User: The target is a catechol 2,3-dioxygenase-like lactoylglutathione lyase family enzyme from Actinomycetes.

Target sequence: MTAASVPGMIDHLGLQCRDPERSAAFYTTVFAPLGVVEGVRFPSPDGLVVGLAGRDGAWQLWVSGLVDDGVRPVHLALSAGSREEVEAVQALARQEGAEILHEAREFPEYHPGYYGVFLRDPDGNNVEAVFHGAPEGASA

Starting minibinder: SKETEEYEGDFRVDGKEPEGKYKVEKEGNTLNVTFTLDKKIYLLTVEKDSDGNYFLASLELLKDLSNQ

Predicted complex (target, then binder):
Amino acid sequence: MTAASVPGMIDHLGLQCRDPERSAAFYTTVFAPLGVVEGVRFPSPDGLVVGLAGRDGAWQLWVSGLVDDGVRPVHLALSAGSREEVEAVQALARQEGAEILHEAREFPEYHPGYYGVFLRDPDGNNVEAVFHGAPEGASA
Amino acid sequence: SKETEEYEGDFRVDGKEPEGKYKVEKEGNTLNVTFTLDKKIYLLTVEKDSDGNYFLASLELLKDLSNQ
Repeated sequence: MTAASVPGMIDHLGLQCRDPERSAAFYTTVFAPLGVVEGVRFPSPDGLVVGLAGRDGAWQLWVSGLVDDGVRPVHLALSAGSREEVEAVQALARQEGAEILHEAREFPEYHPGYYGVFLRDPDGNNVEAVFHGAPEGASA
Repeated sequence: SKETEEYEGDFRVDGKEPEGKYKVEKEGNTLNVTFTLDKKIYLLTVEKDSDGNYFLASLELLKDLSNQ
């Protein structure tokens, strides 16, 4: 049972959602190509709590209900292992009817080899799958 | 103050559903979840910070029933 995070800059991230069930399903469906799964989920007196995990199994992305009506927009970028994984996230986003802010492509304006796709999650956050690889054409 | 509820179902840990009922105890900003999985009793402690965000505090093996 792998619940604890491993050393790194980010220990955990909390997302407060209008509908935690819907948000957990969004992340685990659309970002499945990046290895996003539910690590833990349980009801509580304050509502549903879900801890999401990536490939290392650490429960680092927590989804739960709103505590007030404040708006706290977030940009979250999740790591992809390849351009193909970024494309698969886009395909699943289209399948699920999610809003795509920027279609999957190389973004040389950020740096050569930056390959990403940008989406809206159910609460309107800007969420991204990004792969940092060789510039387009370099592997030929 | 404490708020303790007993649940069955709707609980998953690493894709597995715990055996039988489990308890969720809320004490202030702490959630203590006591559950049984694979003949072991665990205590999952999840805390809520002052801004309402949850994080893992600990996951402890309390008892191993496999040898009983």

All structures and binding effects here come from computation, not measurement. What do the binder mutations D14V and L56F do?

Reply: They are predicted to be tolerated, without a gain, so the start remains the current lead. In a binder loop, Val14 gives up Asp14's hydrogen bonds to target Thr2 and Trp59, but keeps the backbone bond to Gly39 and touches Met1. On strand 5, Phe56 adds target Ala4 to leucine's contacts with Ala3 and Trp59. Extra nonpolar contact may offset the lost bonds.

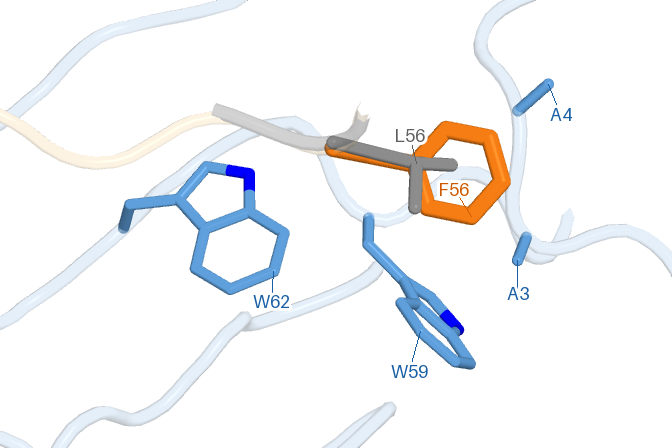
L56F is shown with target Ala3, Ala4, Trp59 and Trp62, with the old side chain gray, the new one orange and target residues blue. Here and below, any dashes link polar atoms that lie close in one sampled model; some don't hold up in repeat predictions, and the text doesn't count them.

User: What about Y22M with L56I?

Reply: This design is a poorer predicted binder. In the current lead, binder Tyr22 rests against target Pro43, and binder Leu56 against Ala3 and Trp59. The mutant cannot be placed reliably on the target, so there are no new contacts to explain the loss.

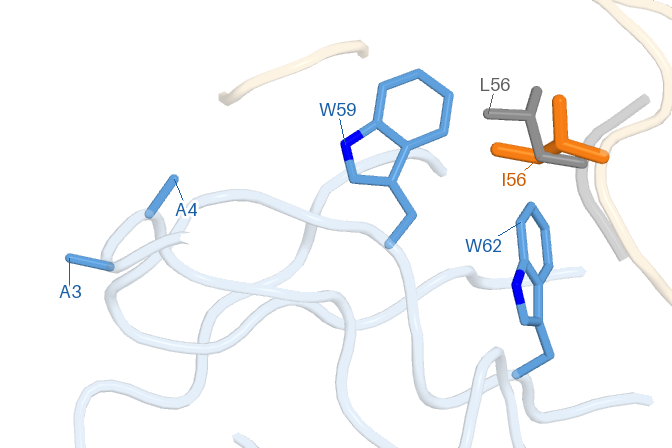
L56I is shown near target Ala3, Ala4, Trp59 and Trp62.

User: How do Y7W and Y54M fare?

Reply: Predicted affinity is about the same. Binder Trp7 lies against target Pro43 as tyrosine does, suggesting that either aromatic ring suits the proline. Binder Met54 trades tyrosine's contacts with target Val49 and Ser64 for Asp46, and binder Asp14 loses its hydrogen bond to Trp59. Neither mutation is kept.

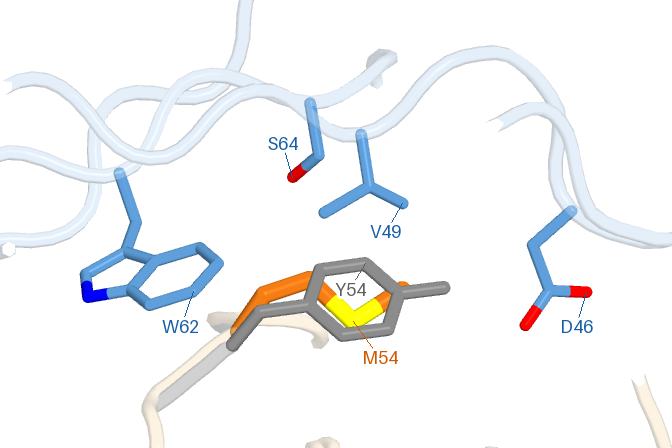
Y54M appears among target Asp46, Val49, Trp62 and Ser64.

User: And R12N with N53Y?

Reply: The pair is predicted to be neutral, leaving the current lead in place. Binder Asn12 retains arginine's contact with target Arg41, including a hydrogen bond between backbones, which needs no particular side chain. Binder Tyr53 replaces asparagine's hydrogen bond to target Gln16 with packing against Gly14 and Gln16, perhaps an even exchange.

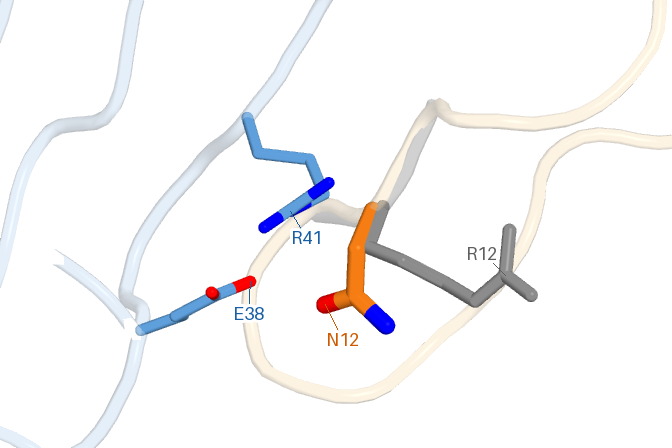
R12N is drawn beside target Glu38 and Arg41.

User: What happens with R12T and F55S?

Reply: They bring a predicted gain, and this design becomes the current lead. Binder Thr12 keeps the backbone bond to target Arg41 but no longer packs against it. Binder Ser55 touches target His12, as phenylalanine does, and binder Tyr7 gains contact with Ser44. Removing a positive charge beside Arg41 might seem the cause, but the Asn12 design also removes it without a gain. Neither mutation can be credited alone.

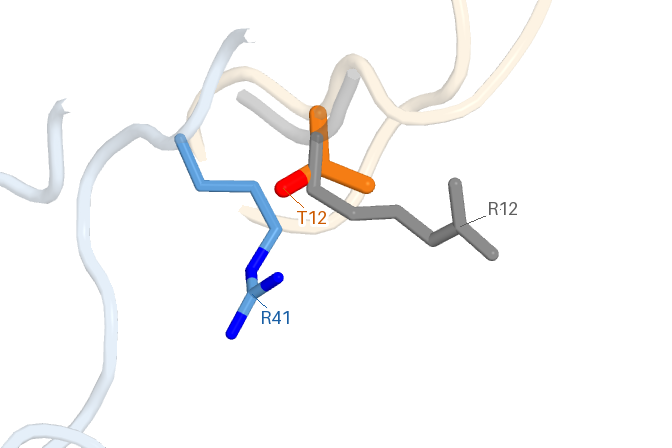
R12T is shown next to target Arg41.

User: On that background, what do F11Q and L59I do?

Reply: Predicted affinity is lower, so both are dropped. In the binder loop, Gln11 still meets target Phe42, but offers a polar amide in place of an aromatic ring. Binder Ile59 keeps leucine's contact with target Met1 and adds Trp59. A poorer match for the nonpolar Phe42 is a plausible cause, though the two effects are not separated.

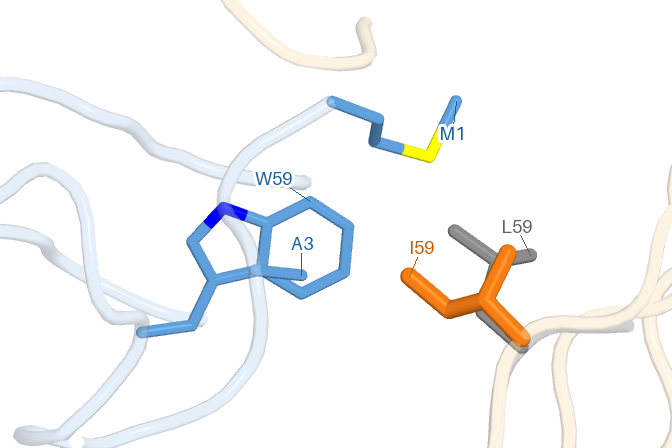
L59I appears with target Met1, Ala3 and Trp59.

User: How about D14H and N53T?

Reply: The combination is predicted to be damaging and is not kept. Binder His14 holds the backbone bond to target Gly39 and leans on Trp59, but lacks aspartate's hydrogen bonds to Thr2 and Trp59. Binder Thr53 still touches target Gly14 while losing the bond to Gln16. The Val14 and Tyr53 designs shed these same bonds without harm, so the cost may come from losing them together or from less effective replacement packing.

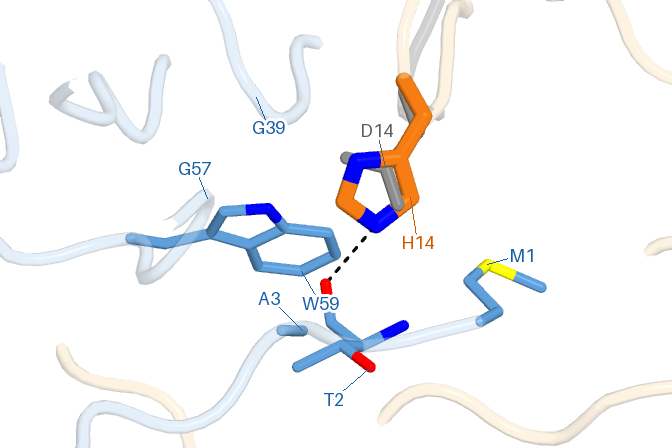
D14H is shown with target residues including Thr2, Gly39 and Trp59.

User: What is the effect of F35Y with L56R?

Reply: Predicted binding is essentially unchanged, and the current lead stays. Binder Tyr35 loses phenylalanine's contact with target Met1 and finds no stable partner. Binder Arg56 only grazes target His12, whereas leucine sits against Ala3, Trp59 and Trp62. New contacts may compensate: binder Val13 meets target Val40, binder Leu44 meets Trp59, and the backbone of binder Ser55 bonds to His12.

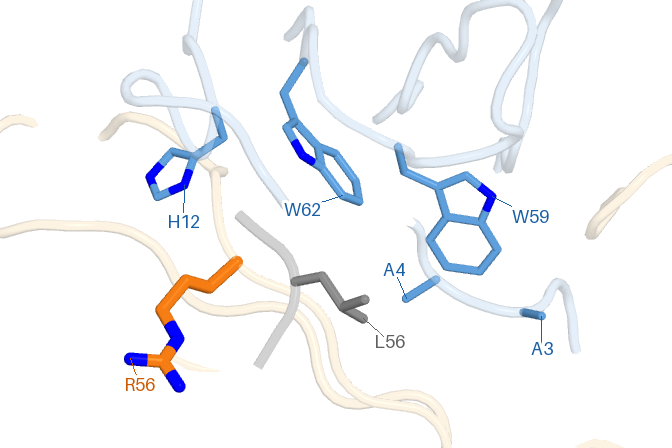
L56R is drawn with target residues including His12, Trp59 and Trp62.

User: And E5V together with D51Y?

Reply: This design is a better predicted binder and becomes the current lead. The contacts do not explain why. Binder Val5, like glutamate, only brushes target Pro45, and binder Tyr51 bonds to target Gln16 through its backbone, as aspartate does. Both mutations remove a negative charge, which might help at a site containing target Glu38 and Asp46.

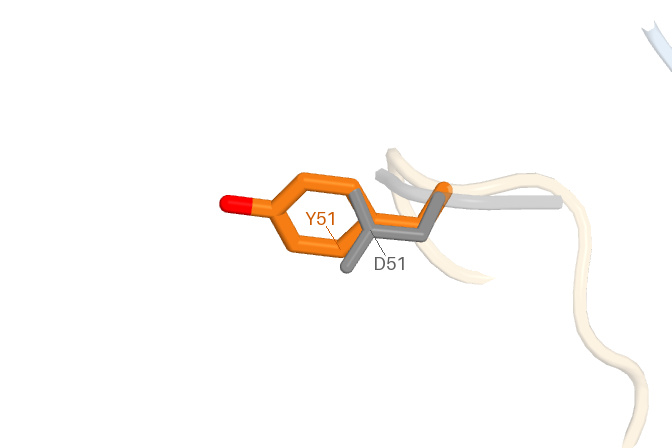
D51Y is shown with no target residue near enough to draw.

User: What do E3Q and F11M do from there?

Reply: Predicted affinity is higher, and both join the current lead. Binder Gln3 keeps the contact with target Pro45 while shedding glutamate's charge. Binder Met11 takes phenylalanine's place against target Phe42, and its neighbor Asp10 gains contact with target Pro43. Methionine is flexible and, unlike glutamine, nonpolar, so it may settle well against the ring. Either mutation could account for the gain.

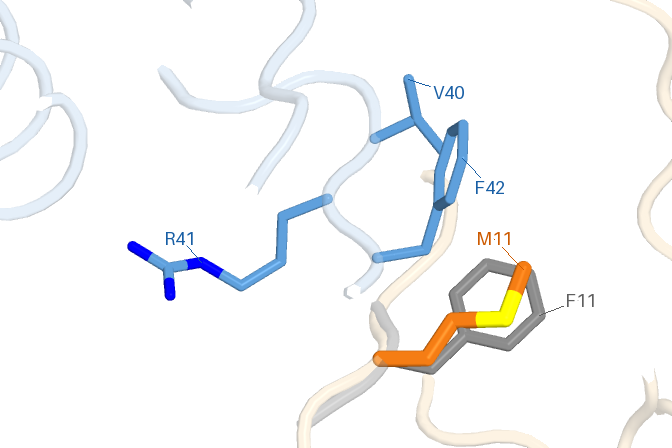
F11M appears beside target Val40, Arg41 and Phe42.

User: How does a design with D14E and V33I compare?

Reply: It is predicted to bind about equally well, so neither is adopted. Binder Glu14 keeps the backbone bond to target Gly39 and the packing against Trp59, though not the hydrogen bond to that tryptophan. Binder Ile33 meets target Phe42 as valine does, so there seems to be room for another carbon. Elsewhere, binder Tyr54 loses a hydrogen bond to target Asp46, while binder Leu44 reaches Trp59.

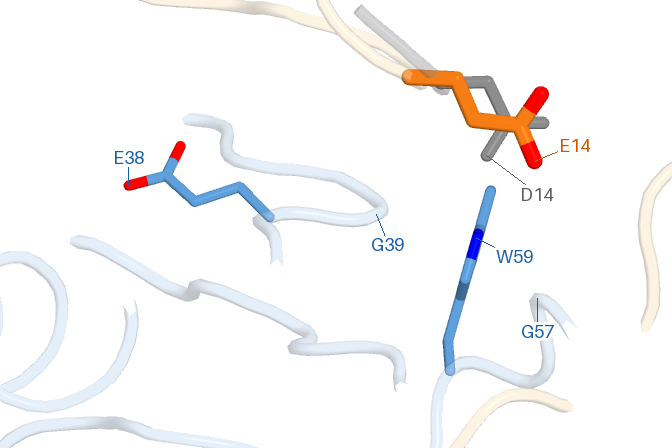
D14E is shown with target Glu38, Gly39, Gly57 and Trp59.

User: What about V46S and L59N?

Reply: The result is a predicted loss, and the current lead stands. On strand 4, binder Val46 nestles against target Phe42 and Trp62, which the smaller, polar serine hardly reaches. Binder position 59 only skims target Trp59 as either leucine or asparagine. That points to thinner packing at position 46 as the likelier cause, despite a new hydrogen bond from binder Ser55 to target His12.

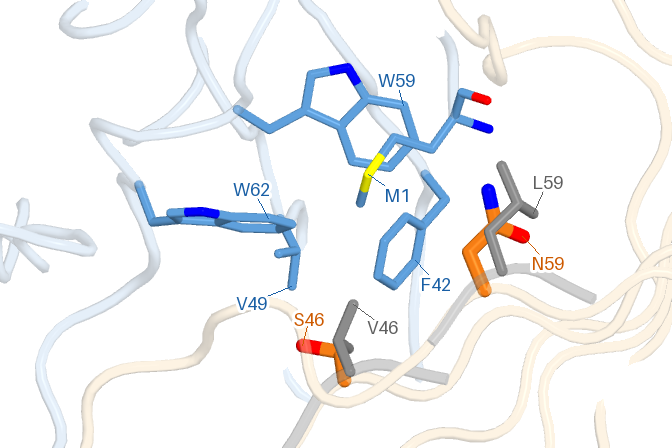
V46S and L59N are drawn with target residues including Phe42, Trp59 and Trp62.

User: What comes of Q3S with D10T?

Reply: They make a poorer predicted binder and are set aside. Binder Gln3 lies against target Pro45 and binder Asp10 against Pro43, whereas Ser3 and Thr10 make only glancing contact. Binder Tyr54 also loses its bond to target Asp46. Reduced coverage of the prolines may be responsible.

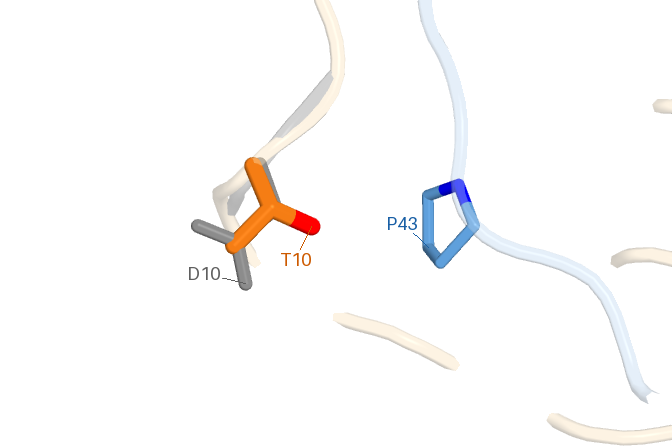
D10T is shown beside target Pro43.

User: And Y7Q with G52I?

Reply: Predicted affinity is far lower, so neither is kept. Binder Tyr7 covers target Pro43 and Ser44, while Gln7 scarcely reaches Pro43. Since the Trp7 design is tolerated, a ring may matter here. Binder Ile52 packs against and bonds to target Gln16, which glycine only brushes, but binder Tyr51 loses its own bond to Gln16, and binder Leu56 leaves Trp59 and Trp62. Added bulk may be displacing strand 5, so both mutations are suspect.

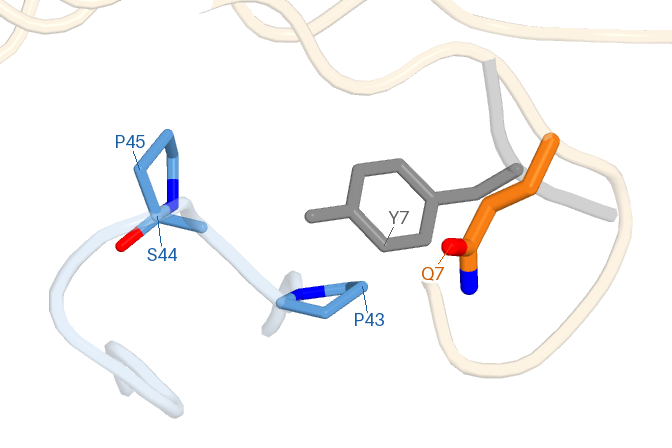
Y7Q appears with target Pro43, Ser44 and Pro45.

User: How do M11R and V24L fare?

Reply: They are predicted to be severely damaging, and the current lead holds. Binder Arg11 loses methionine's close fit to target Phe42, consistent with a charged group suiting this spot poorly. Binder Leu24 extends valine's contact with target Ser44 to Phe42 and Pro45, but may crowd the loop, since binder Lys26 and Leu31 stop packing against Asp46 and Ser44, respectively. Binder Asp10 also leaves Pro43 and sits near the like charge of target Glu21.

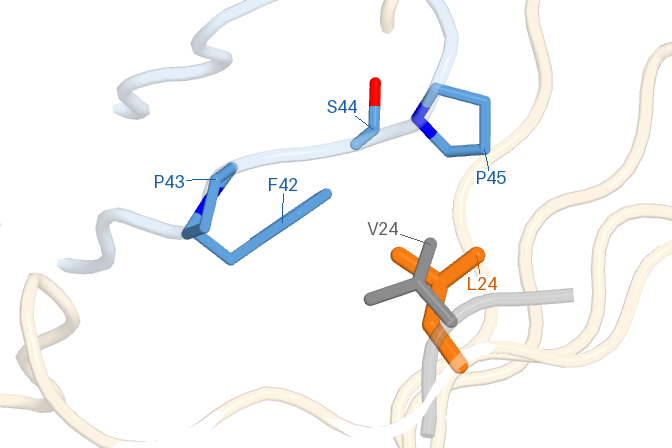
V24L is drawn alongside target Phe42, Pro43, Ser44 and Pro45.

User: What happens with T12L and V46Y?

Reply: There is a large predicted loss, and both are dropped. Binder Leu12 keeps the backbone bond to target Arg41 and adds packing there. Binder Tyr46 reaches target Val49 as well as Phe42 and Trp62. However, binder Leu31 loses contact with target Phe42, binder Tyr7 with Ser44, and binder Tyr51 its bond to Gln16. Tyrosine may be too large, wedging the surfaces apart, though Leu12 could contribute.

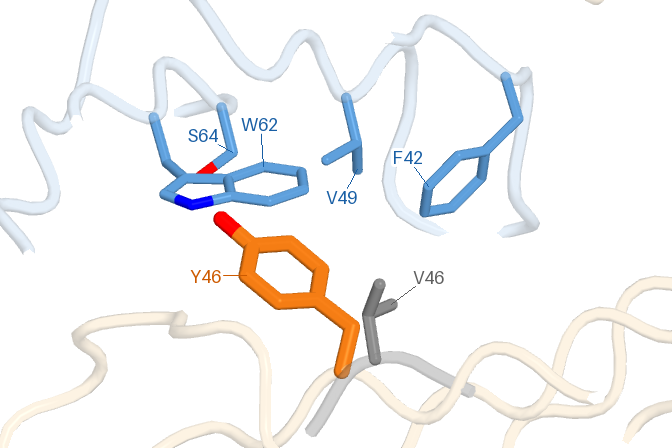
V46Y is shown among target Phe42, Val49, Trp62 and Ser64.

User: Which design is best overall?

Reply: The current lead, carrying E3Q, E5V, F11M, R12T, D51Y and F55S, is a far better predicted binder than the start, and its interface is modelled with confidence.

Final sequence: SKQTVEYEGDMTVDGKEPEGKYKVEKEGNTLNVTFTLDKKIYLLTVEKDSYGNYSLASLELLKDLSNQ

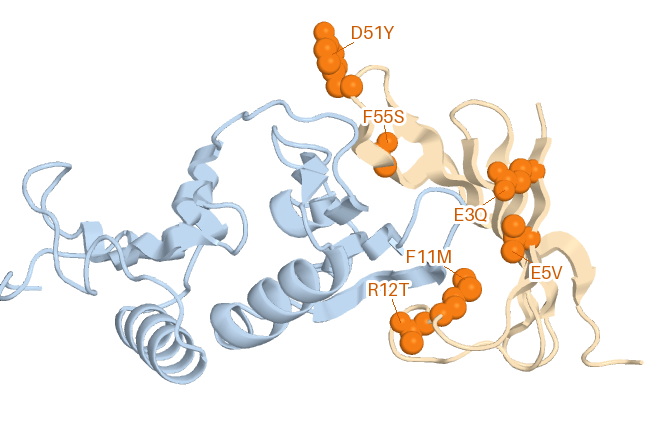
The whole final complex shows the target in pale blue and the binder in pale orange, with side chains that differ from the start as orange spheres.

User: What does this target want from a binder?

Reply: The mutations come in pairs, so preferences at single positions are inferences. The predictions favor nonpolar side chains around target Phe42, supplied by binder Met11, Leu31, Val33, Leu44 and Val46, the last also meeting Trp62. They also favor covering target Pro43 through Pro45, with an aromatic ring at binder position 7 alongside Gln3, Asp10, Tyr22 and Val24.

Around that core, the best design uses the backbones of binder positions 12, 14 and 51 to bond to target Arg41, Gly39 and Gln16, respectively, while binder Lys26 and Lys48 form salt bridges with target Asp46. Threonine at binder position 12, serine at 55 and uncharged residues at 5 and 51 accompany predicted gains, and positions 14, 53, 54 and 56 accept some substitutions.

The predictions argue against a polar or charged residue at binder position 11, a small polar or bulky one at 46, and losing the ring at 7. Extra bulk at 24 or 52 is also suspect, because the contacts it adds come with losses elsewhere in the interface.